Q: How does a nanobody grip a helical surface where oily side chains lie among charged ones? Covering the former sheds water favorably, but burying the latter without partners is costly. The target is a ubiquinol-cytochrome c chaperone domain-containing protein from unclassified Pelagibacteraceae.

Target: MNKIYLNIYNNLIKLTRNKNLYNNNHQDTFYDRMIIFFFHLSFLLKTFKNIESKDDLQKFFDFCIKQLELSIREIGYGDATINKKMKDYINILFSIIDKLDKWELINDIEKKKILSKYINEDKDPEKYLIYFEKYSNFLAKNTFKNLSKDILSL

Starting nanobody: QVQLQESGGGLVAAGGSLRLSCAASGNTLFINGMGWYRQAPGKERELVASISGSGSTNYADSVKGRFTISRDNAKNTVYLAMASLKPEDTAVYYCAANRGGDTDVDYRYESDYNYWGQGTQVTVSS

Folding the sequences together gives this model.
Amino acid sequence: MNKIYLNIYNNLIKLTRNKNLYNNNHQDTFYDRMIIFFFHLSFLLKTFKNIESKDDLQKFFDFCIKQLELSIREIGYGDATINKKMKDYINILFSIIDKLDKWELINDIEKKKILSKYINEDKDPEKYLIYFEKYSNFLAKNTFKNLSKDILSL
Amino acid sequence: QVQLQESGGGLVAAGGSLRLSCAASGNTLFINGMGWYRQAPGKERELVASISGSGSTNYADSVKGRFTISRDNAKNTVYLAMASLKPEDTAVYYCAANRGGDTDVDYRYESDYNYWGQGTQVTVSS
Repeated sequence: MNKIYLNIYNNLIKLTRNKNLYNNNHQDTFYDRMIIFFFHLSFLLKTFKNIESKDDLQKFFDFCIKQLELSIREIGYGDATINKKMKDYINILFSIIDKLDKWELINDIEKKKILSKYINEDKDPEKYLIYFEKYSNFLAKNTFKNLSKDILSL
Repeated sequence: QVQLQESGGGLVAAGGSLRLSCAASGNTLFINGMGWYRQAPGKERELVASISGSGSTNYADSVKGRFTISRDNAKNTVYLAMASLKPEDTAVYYCAANRGGDTDVDYRYESDYNYWGQGTQVTVSS
């Protein structure tokens, strides 16, 4: 189970490193990559929340949060700062999860507003809408377990 | 969003009992630890009891043996059974939830709870 979670997590990280998801004129920051990862995770959780057991989704979620904490520690922050950042970042993640909950029921204007709220992009969020619609369709065609395979090519 | 709604407060004589309920509604995915805090007039809010997603409990010393926290995960509801009530138990009781944390942790710090109810008054007459 942890091997499956690790493989899915690594595949999400690979998707998050697609340079087309970032502003070409700026260096990608940890925060920028984290937000893009949060969108990938949120669409995955939304897709599988009524398919997978609550316990299994909780374990995968906990695994991902642990990896986020380890990544922040690698930057070199002290324990107090890590705890504060983790609380802030988890709140951001749940804000995204909640806004995506009814994604299929809202129009493209509202979808773009959600993307623009979190993604640090000065331009029209159209490229993110196109990308995440593709990603969401890919998720709908797969099982949760299949996301652990080296077939996460969009 | 998660909304928490307390119920079951009221006026009760010393030595009496009350049962508080707190129902979580909205997008309740990943609600884990839940707890009860209380605040008497002019005092700081204090932990009364906490319960993890897996059922592990913790109690303030002042309520041990008199109060029991429990939960129904299917209903996303936490309960506080209060017995042998004393006038010093008079307070507004707040329900709190941790969302996104570890299911095995009974969170004990106020800052660990990211969702709070509006509170319910418990008044214990002497």

A: The structures and outcomes here are computed predictions, judged at the interface, and none is measured. Numbering is sequential along each chain, with no antibody scheme.

At the start, the binder's F30 in CDR1 nestles among target L45, L57, Q58, F61 and F94, while its N27 hydrogen-bonds to target D98. In CDR3, R99 lies against target F94 and forms a salt bridge with target D98, and S111 and D112 engage target K87.

Q: What happens with binder mutations N32P in CDR1 and G100F in CDR3?

A: Predicted binding is weaker. Originally N32 grazes target Q58, and G100 grazes target F61, I90 and F94. The candidate has no reliable pose, so its contacts are unknown, though phenylalanine may need room that glycine does not. The starting design remains the baseline.

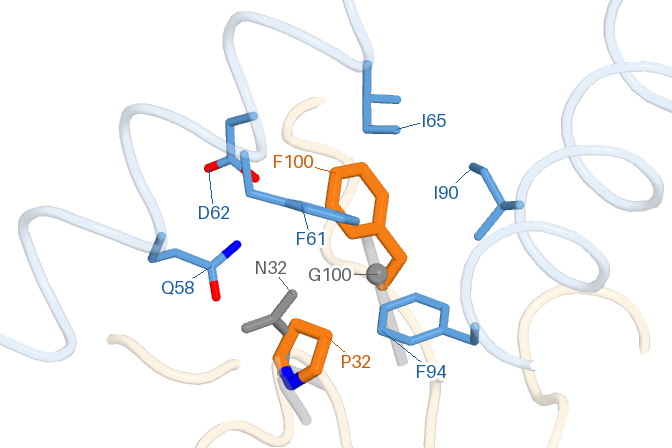
G100F and N32P are overlaid on the earlier pose near target Q58, F61 and F94, with old side chains gray, new ones orange and target residues blue. In every panel, a dashed line is a polar contact in that particular model; the description keeps to bonds found in a majority of the models.

Q: And F30Y, R99Y and G101F together?

A: This also weakens predicted binding, and placement is uncertain. Tyrosine brings a hydroxyl to F30's largely oily site and cannot reproduce R99's salt bridge, while phenylalanine adds bulk near target Q58 and D62. Any of these could contribute.

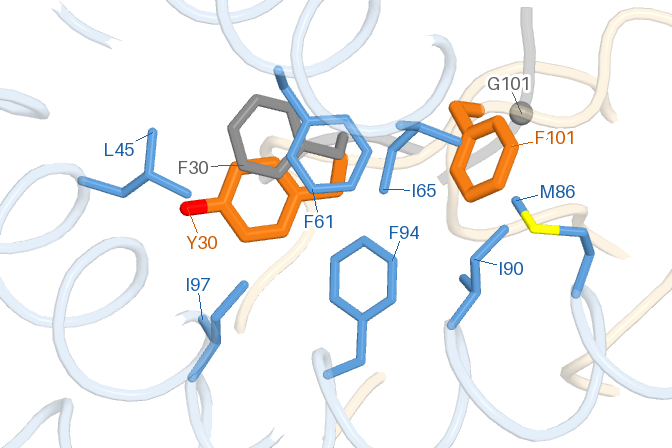
F30Y and G101F are superimposed on the earlier pose beside target L45, F61, I65 and F94.

Q: What about T103G and D104N in CDR3?

A: Predicted binding is stronger, and both mutations enter the baseline. Position 103 gives up its contact with target Q58, and 104 has no steady partner before or after. Elsewhere, the binder's G100 backbone now hydrogen-bonds to target Q58, its D102 rests against that same residue, and its Q1 backbone bonds to target D98. Added flexibility or reduced negative charge may help the loop settle.

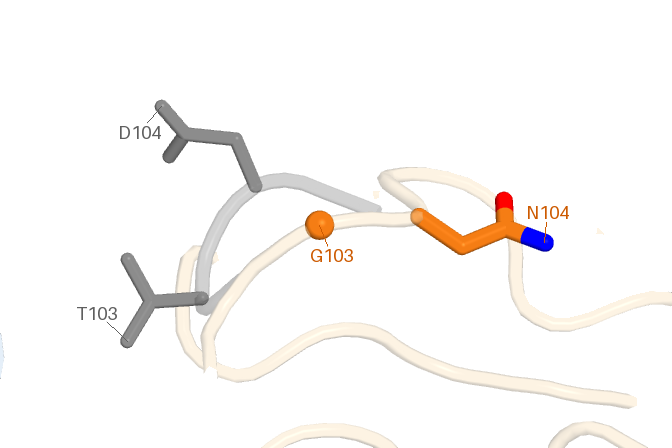
T103G and D104N appear with the old binder laid onto the new pose and no target residue close enough to draw.

Q: How do G101P, D102A and V105P fare in that loop?

A: They give much stronger predicted binding and all join the baseline. Where glycine only skimmed the surface, P101 sits against hydrophobic target F61, I65 and I90. A102 retains the contact with target Q58 and the backbone hydrogen bond to target D62, while removing a negative charge near that acid. P105 has no steady contact but may stiffen the loop. The individual contributions cannot be separated, and the gain comes despite binder Q1 and N27 losing their bonds to target D98.

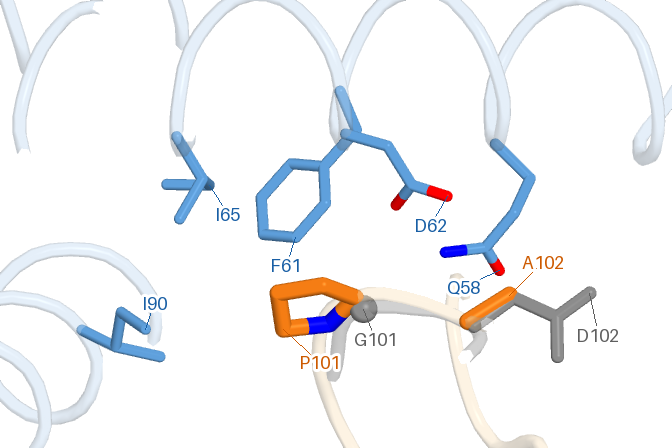
G101P and D102A are shown with target Q58, F61, D62, I65 and I90.

Q: What do F30I and G100V do?

A: Predicted binding becomes much weaker, with no dependable pose. Isoleucine may not fill the space of F30's ring, and valine may disturb the backbone shape that lets G100 bond to target Q58.

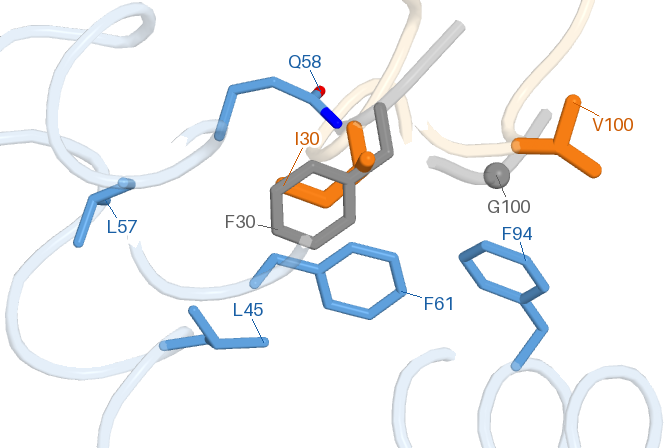
F30I and G100V are shown among target L45, L57, Q58, F61 and F94.

Q: Suppose CDR1 takes N27E and L29D?

A: Binding is predicted to be weaker. In the baseline, N27 hydrogen-bonds to target D101; E27 instead puts a negative charge near target D98 and D101, which probably repel it. Position 29 stays marginal, and binder F30 loses touch with target L57. New hydrogen bonds to target K87, N91 and D98 do not make up the difference.

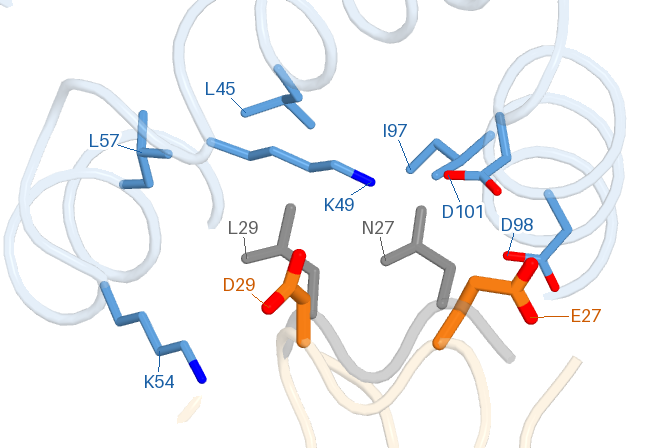
N27E and L29D appear with target K49, K54, D98 and D101.

Q: And R99M with A102H?

A: That candidate's predicted binding is much weaker. M99 still leans on target F94 but loses the salt bridge to target D98, while H102 keeps alanine's contacts. The missing charge pair is the likelier cause, although histidine may share the blame.

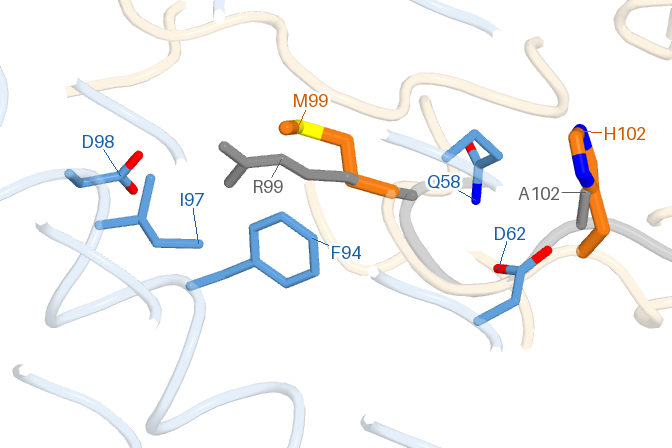
A102H and R99M are drawn with target Q58, D62, F94 and D98.

Q: What comes of N27Y, F30L and S111N?

A: Much weaker predicted binding, and a shifted pose. Y27 loses target D101, L30 reaches only target F61 and I65, and binder P101 leaves target I65 and I90. The N111 backbone finds target K54, apparently a poor exchange for the original hydrophobic fit.

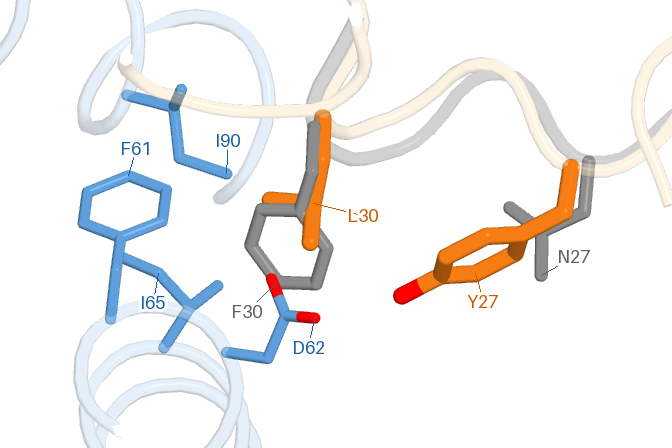
F30L and N27Y are shown with target F61, D62, I65 and I90, the old binder laid onto the new pose.

Q: How about F30S, R99Y and P101F?

A: Predicted binding is far weaker, and no clear pose emerges. The mutations remove F30's ring, R99's charge and P101's compact fit against target F61, I65 and I90, so no single cause stands out.

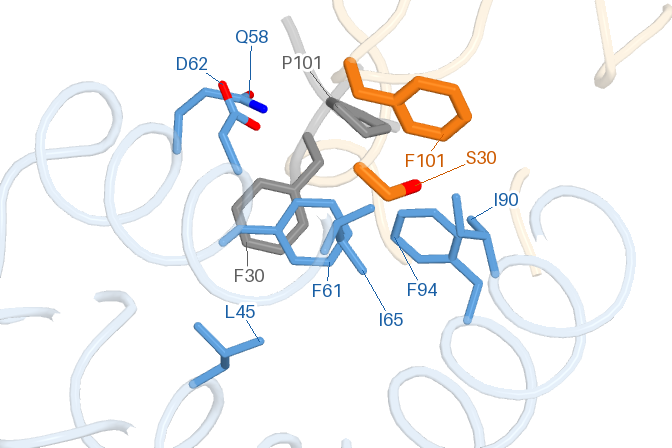
P101F and F30S are overlaid on the earlier pose near target L45, F61, I65 and I90.

Q: What if F30N accompanies A102I?

A: The pair greatly weakens predicted binding and leaves the placement unresolved. Small, polar asparagine seems ill suited to the target leucines and phenylalanines around F30. The effect of isoleucine beside target Q58 is unclear.

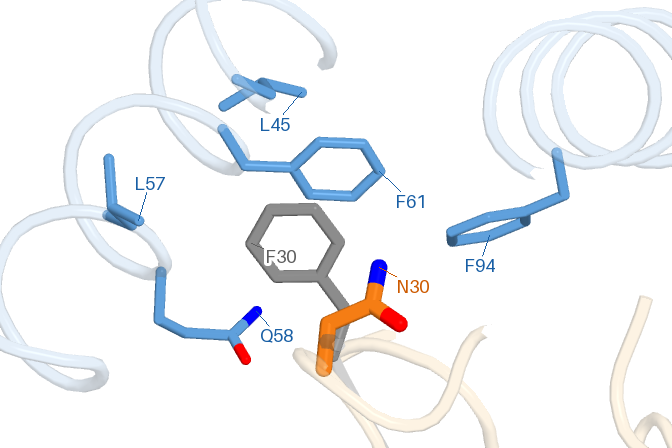
F30N is superimposed on the earlier pose among target L45, L57, F61 and F94.

Q: And L29I with R99S?

A: Predicted binding is again much weaker, without a trustworthy pose. L29 only brushes the target, so suspicion falls on serine, which has neither arginine's reach along target F94 nor its charge for target D98.

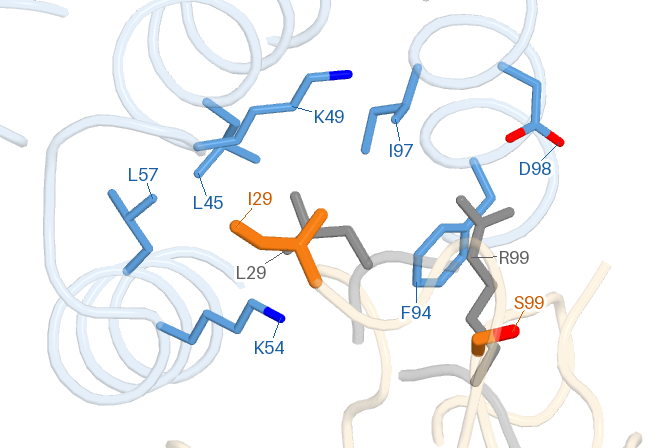
L29I and R99S appear with target L45, L57, F94 and D98.

Q: What about the consecutive mutations R99Y, G100E and P101K?

A: They make predicted binding far weaker. No convincing pose reveals new contacts, but R99's salt bridge is forfeited, and charges at 100 and 101 would plausibly be costly beside the target's hydrophobic patch.

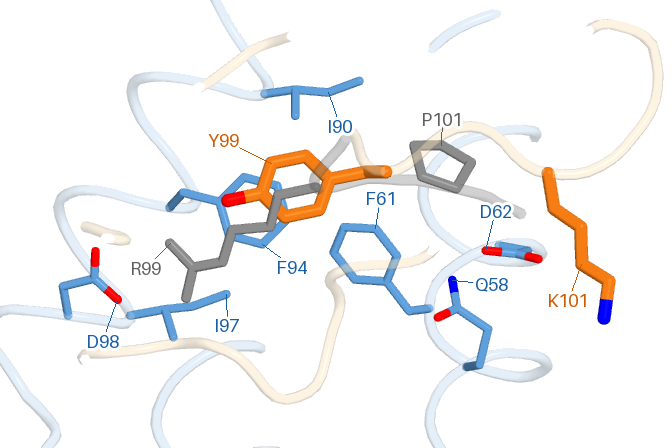
P101K and R99Y are laid onto the earlier pose beside target F61, I90, F94 and D98.

Q: How does R99S do alongside N114H in CDR3?

A: Modelled binding is much weaker, and the pose is uncertain. N114 makes only glancing contact with target N91. A similar result for R99S with a different companion strengthens the inference that arginine matters.

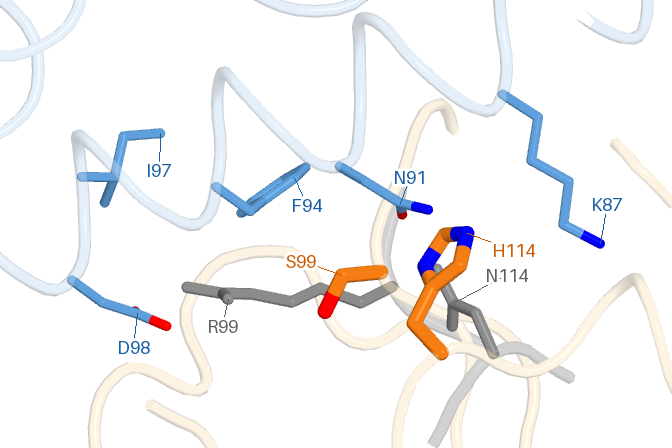
R99S and N114H are shown with target K87, N91, F94 and D98.

Q: And R99E with S111T?

A: Far weaker binding is predicted, with no settled placement. Glutamate would face target D98 with a like charge, turning attraction into repulsion. S111 scarcely reaches target K87 in the baseline, so its mutation probably matters less.

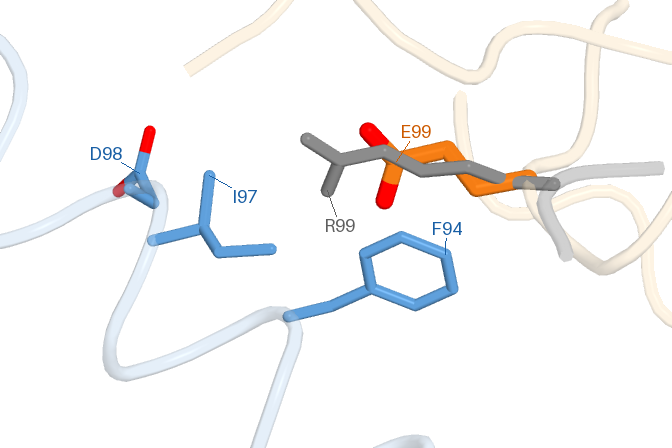
R99E is drawn beside target F94, I97 and D98.

Q: What follows from F30L, N32Q and P101A?

A: Predicted binding is much weaker despite new contacts. L30 keeps target Q58, F61 and F94 but loses L45 and L57. A101 leaves target F61 and I65, touching target K87 and I90 and bonding through its backbone to target N91. Binder Q32 bonds to target Q58, which binder A102 no longer rests on, and binder L29 gains target L45 and K49. These additions apparently cannot replace the fit of phenylalanine and proline.

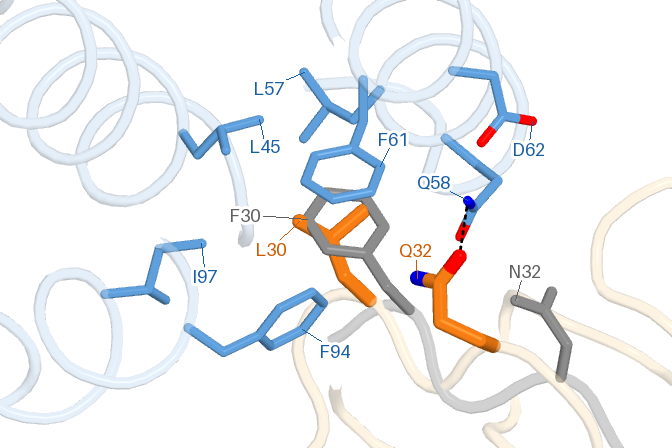
F30L and N32Q appear among target L45, L57, Q58, F61 and F94.

Q: How do G100L and S111P fare?

A: Much weaker predicted binding results. The pose moves, position 100 loses its backbone bond to target Q58, and leucine gains little packing in return. P111 has no steady partner. A salt bridge from binder D112 to target K87 and a hydrogen bond from binder Y115 to target D98 do not compensate.

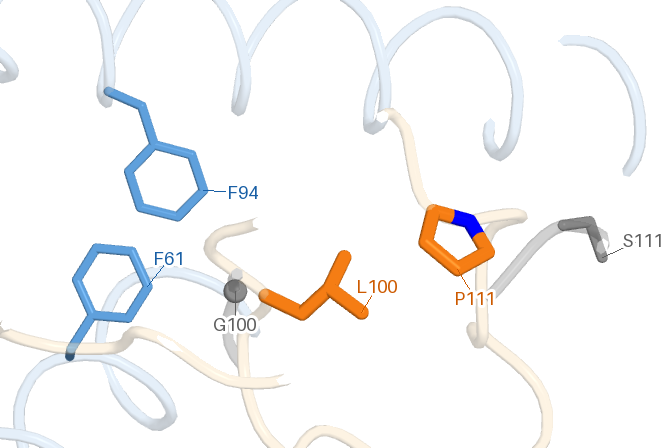
G100L and S111P are shown with target F61 and F94.

Q: What about L29I, F30Y and G100F?

A: This combination leaves predicted binding far weaker and the pose undetermined. The change at peripheral L29 is conservative, so a hydroxyl in F30's oily site or bulk at G100 near target Q58 seems more likely responsible.

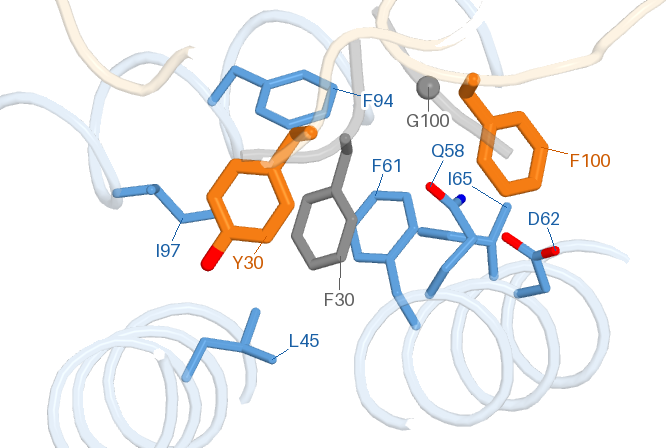
F30Y and G100F are overlaid on the earlier pose near target L45, Q58, F61 and F94.

Q: And P101E with Y115W in CDR3?

A: Predicted binding is much weaker, with no reliable placement. Glutamate would bring charge to where proline meets target F61, I65 and I90. Y115 only skims target F94, though a larger ring could also interfere.

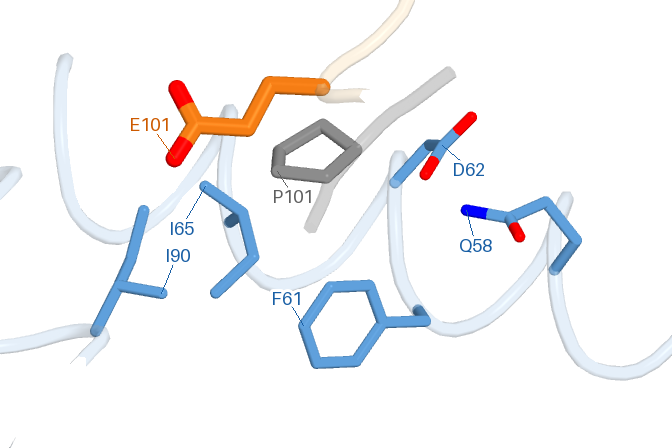
P101E is superimposed on the earlier pose beside target F61, D62, I65 and I90.

Q: Which design comes out best overall?

A: The baseline carrying G101P, D102A, T103G, D104N and V105P. Its predicted binding is much stronger than the start's, with moderate confidence in the modelled interface.

Final nanobody: QVQLQESGGGLVAAGGSLRLSCAASGNTLFINGMGWYRQAPGKERELVASISGSGSTNYADSVKGRFTISRDNAKNTVYLAMASLKPEDTAVYYCAANRGPAGNPDYRYESDYNYWGQGTQVTVSS

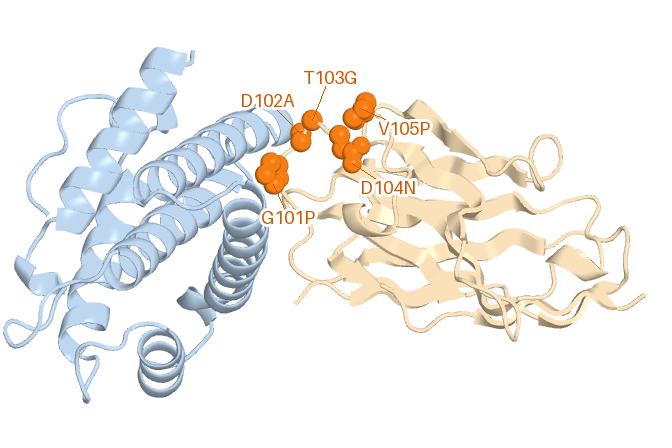
The whole final complex shows the target in pale blue and the binder in pale orange, with side chains that differ from the start as orange spheres.

Q: So what does this target want from a binder?

A: The predictions favor a close hydrophobic fit with matched polar partners around it. On the binder, that means phenylalanine at 30 against target L45, L57, F61 and F94, proline at 101 against target F61, I65 and I90, and arginine at 99 lying along target F94 and pairing with target D98. They also favor glycine at 100 and small, neutral alanine at 102, whose backbones bond to target Q58 and D62 respectively, and a neutral hydrogen-bonding residue at 27 beside target D101.

They disfavor acids near target D62, D98 or D101, bulk at binder position 100, charge at binder position 101, and replacing the binder's F30 or R99, even when new contacts appear elsewhere. Because every candidate combines mutations, each of these preferences remains an inference.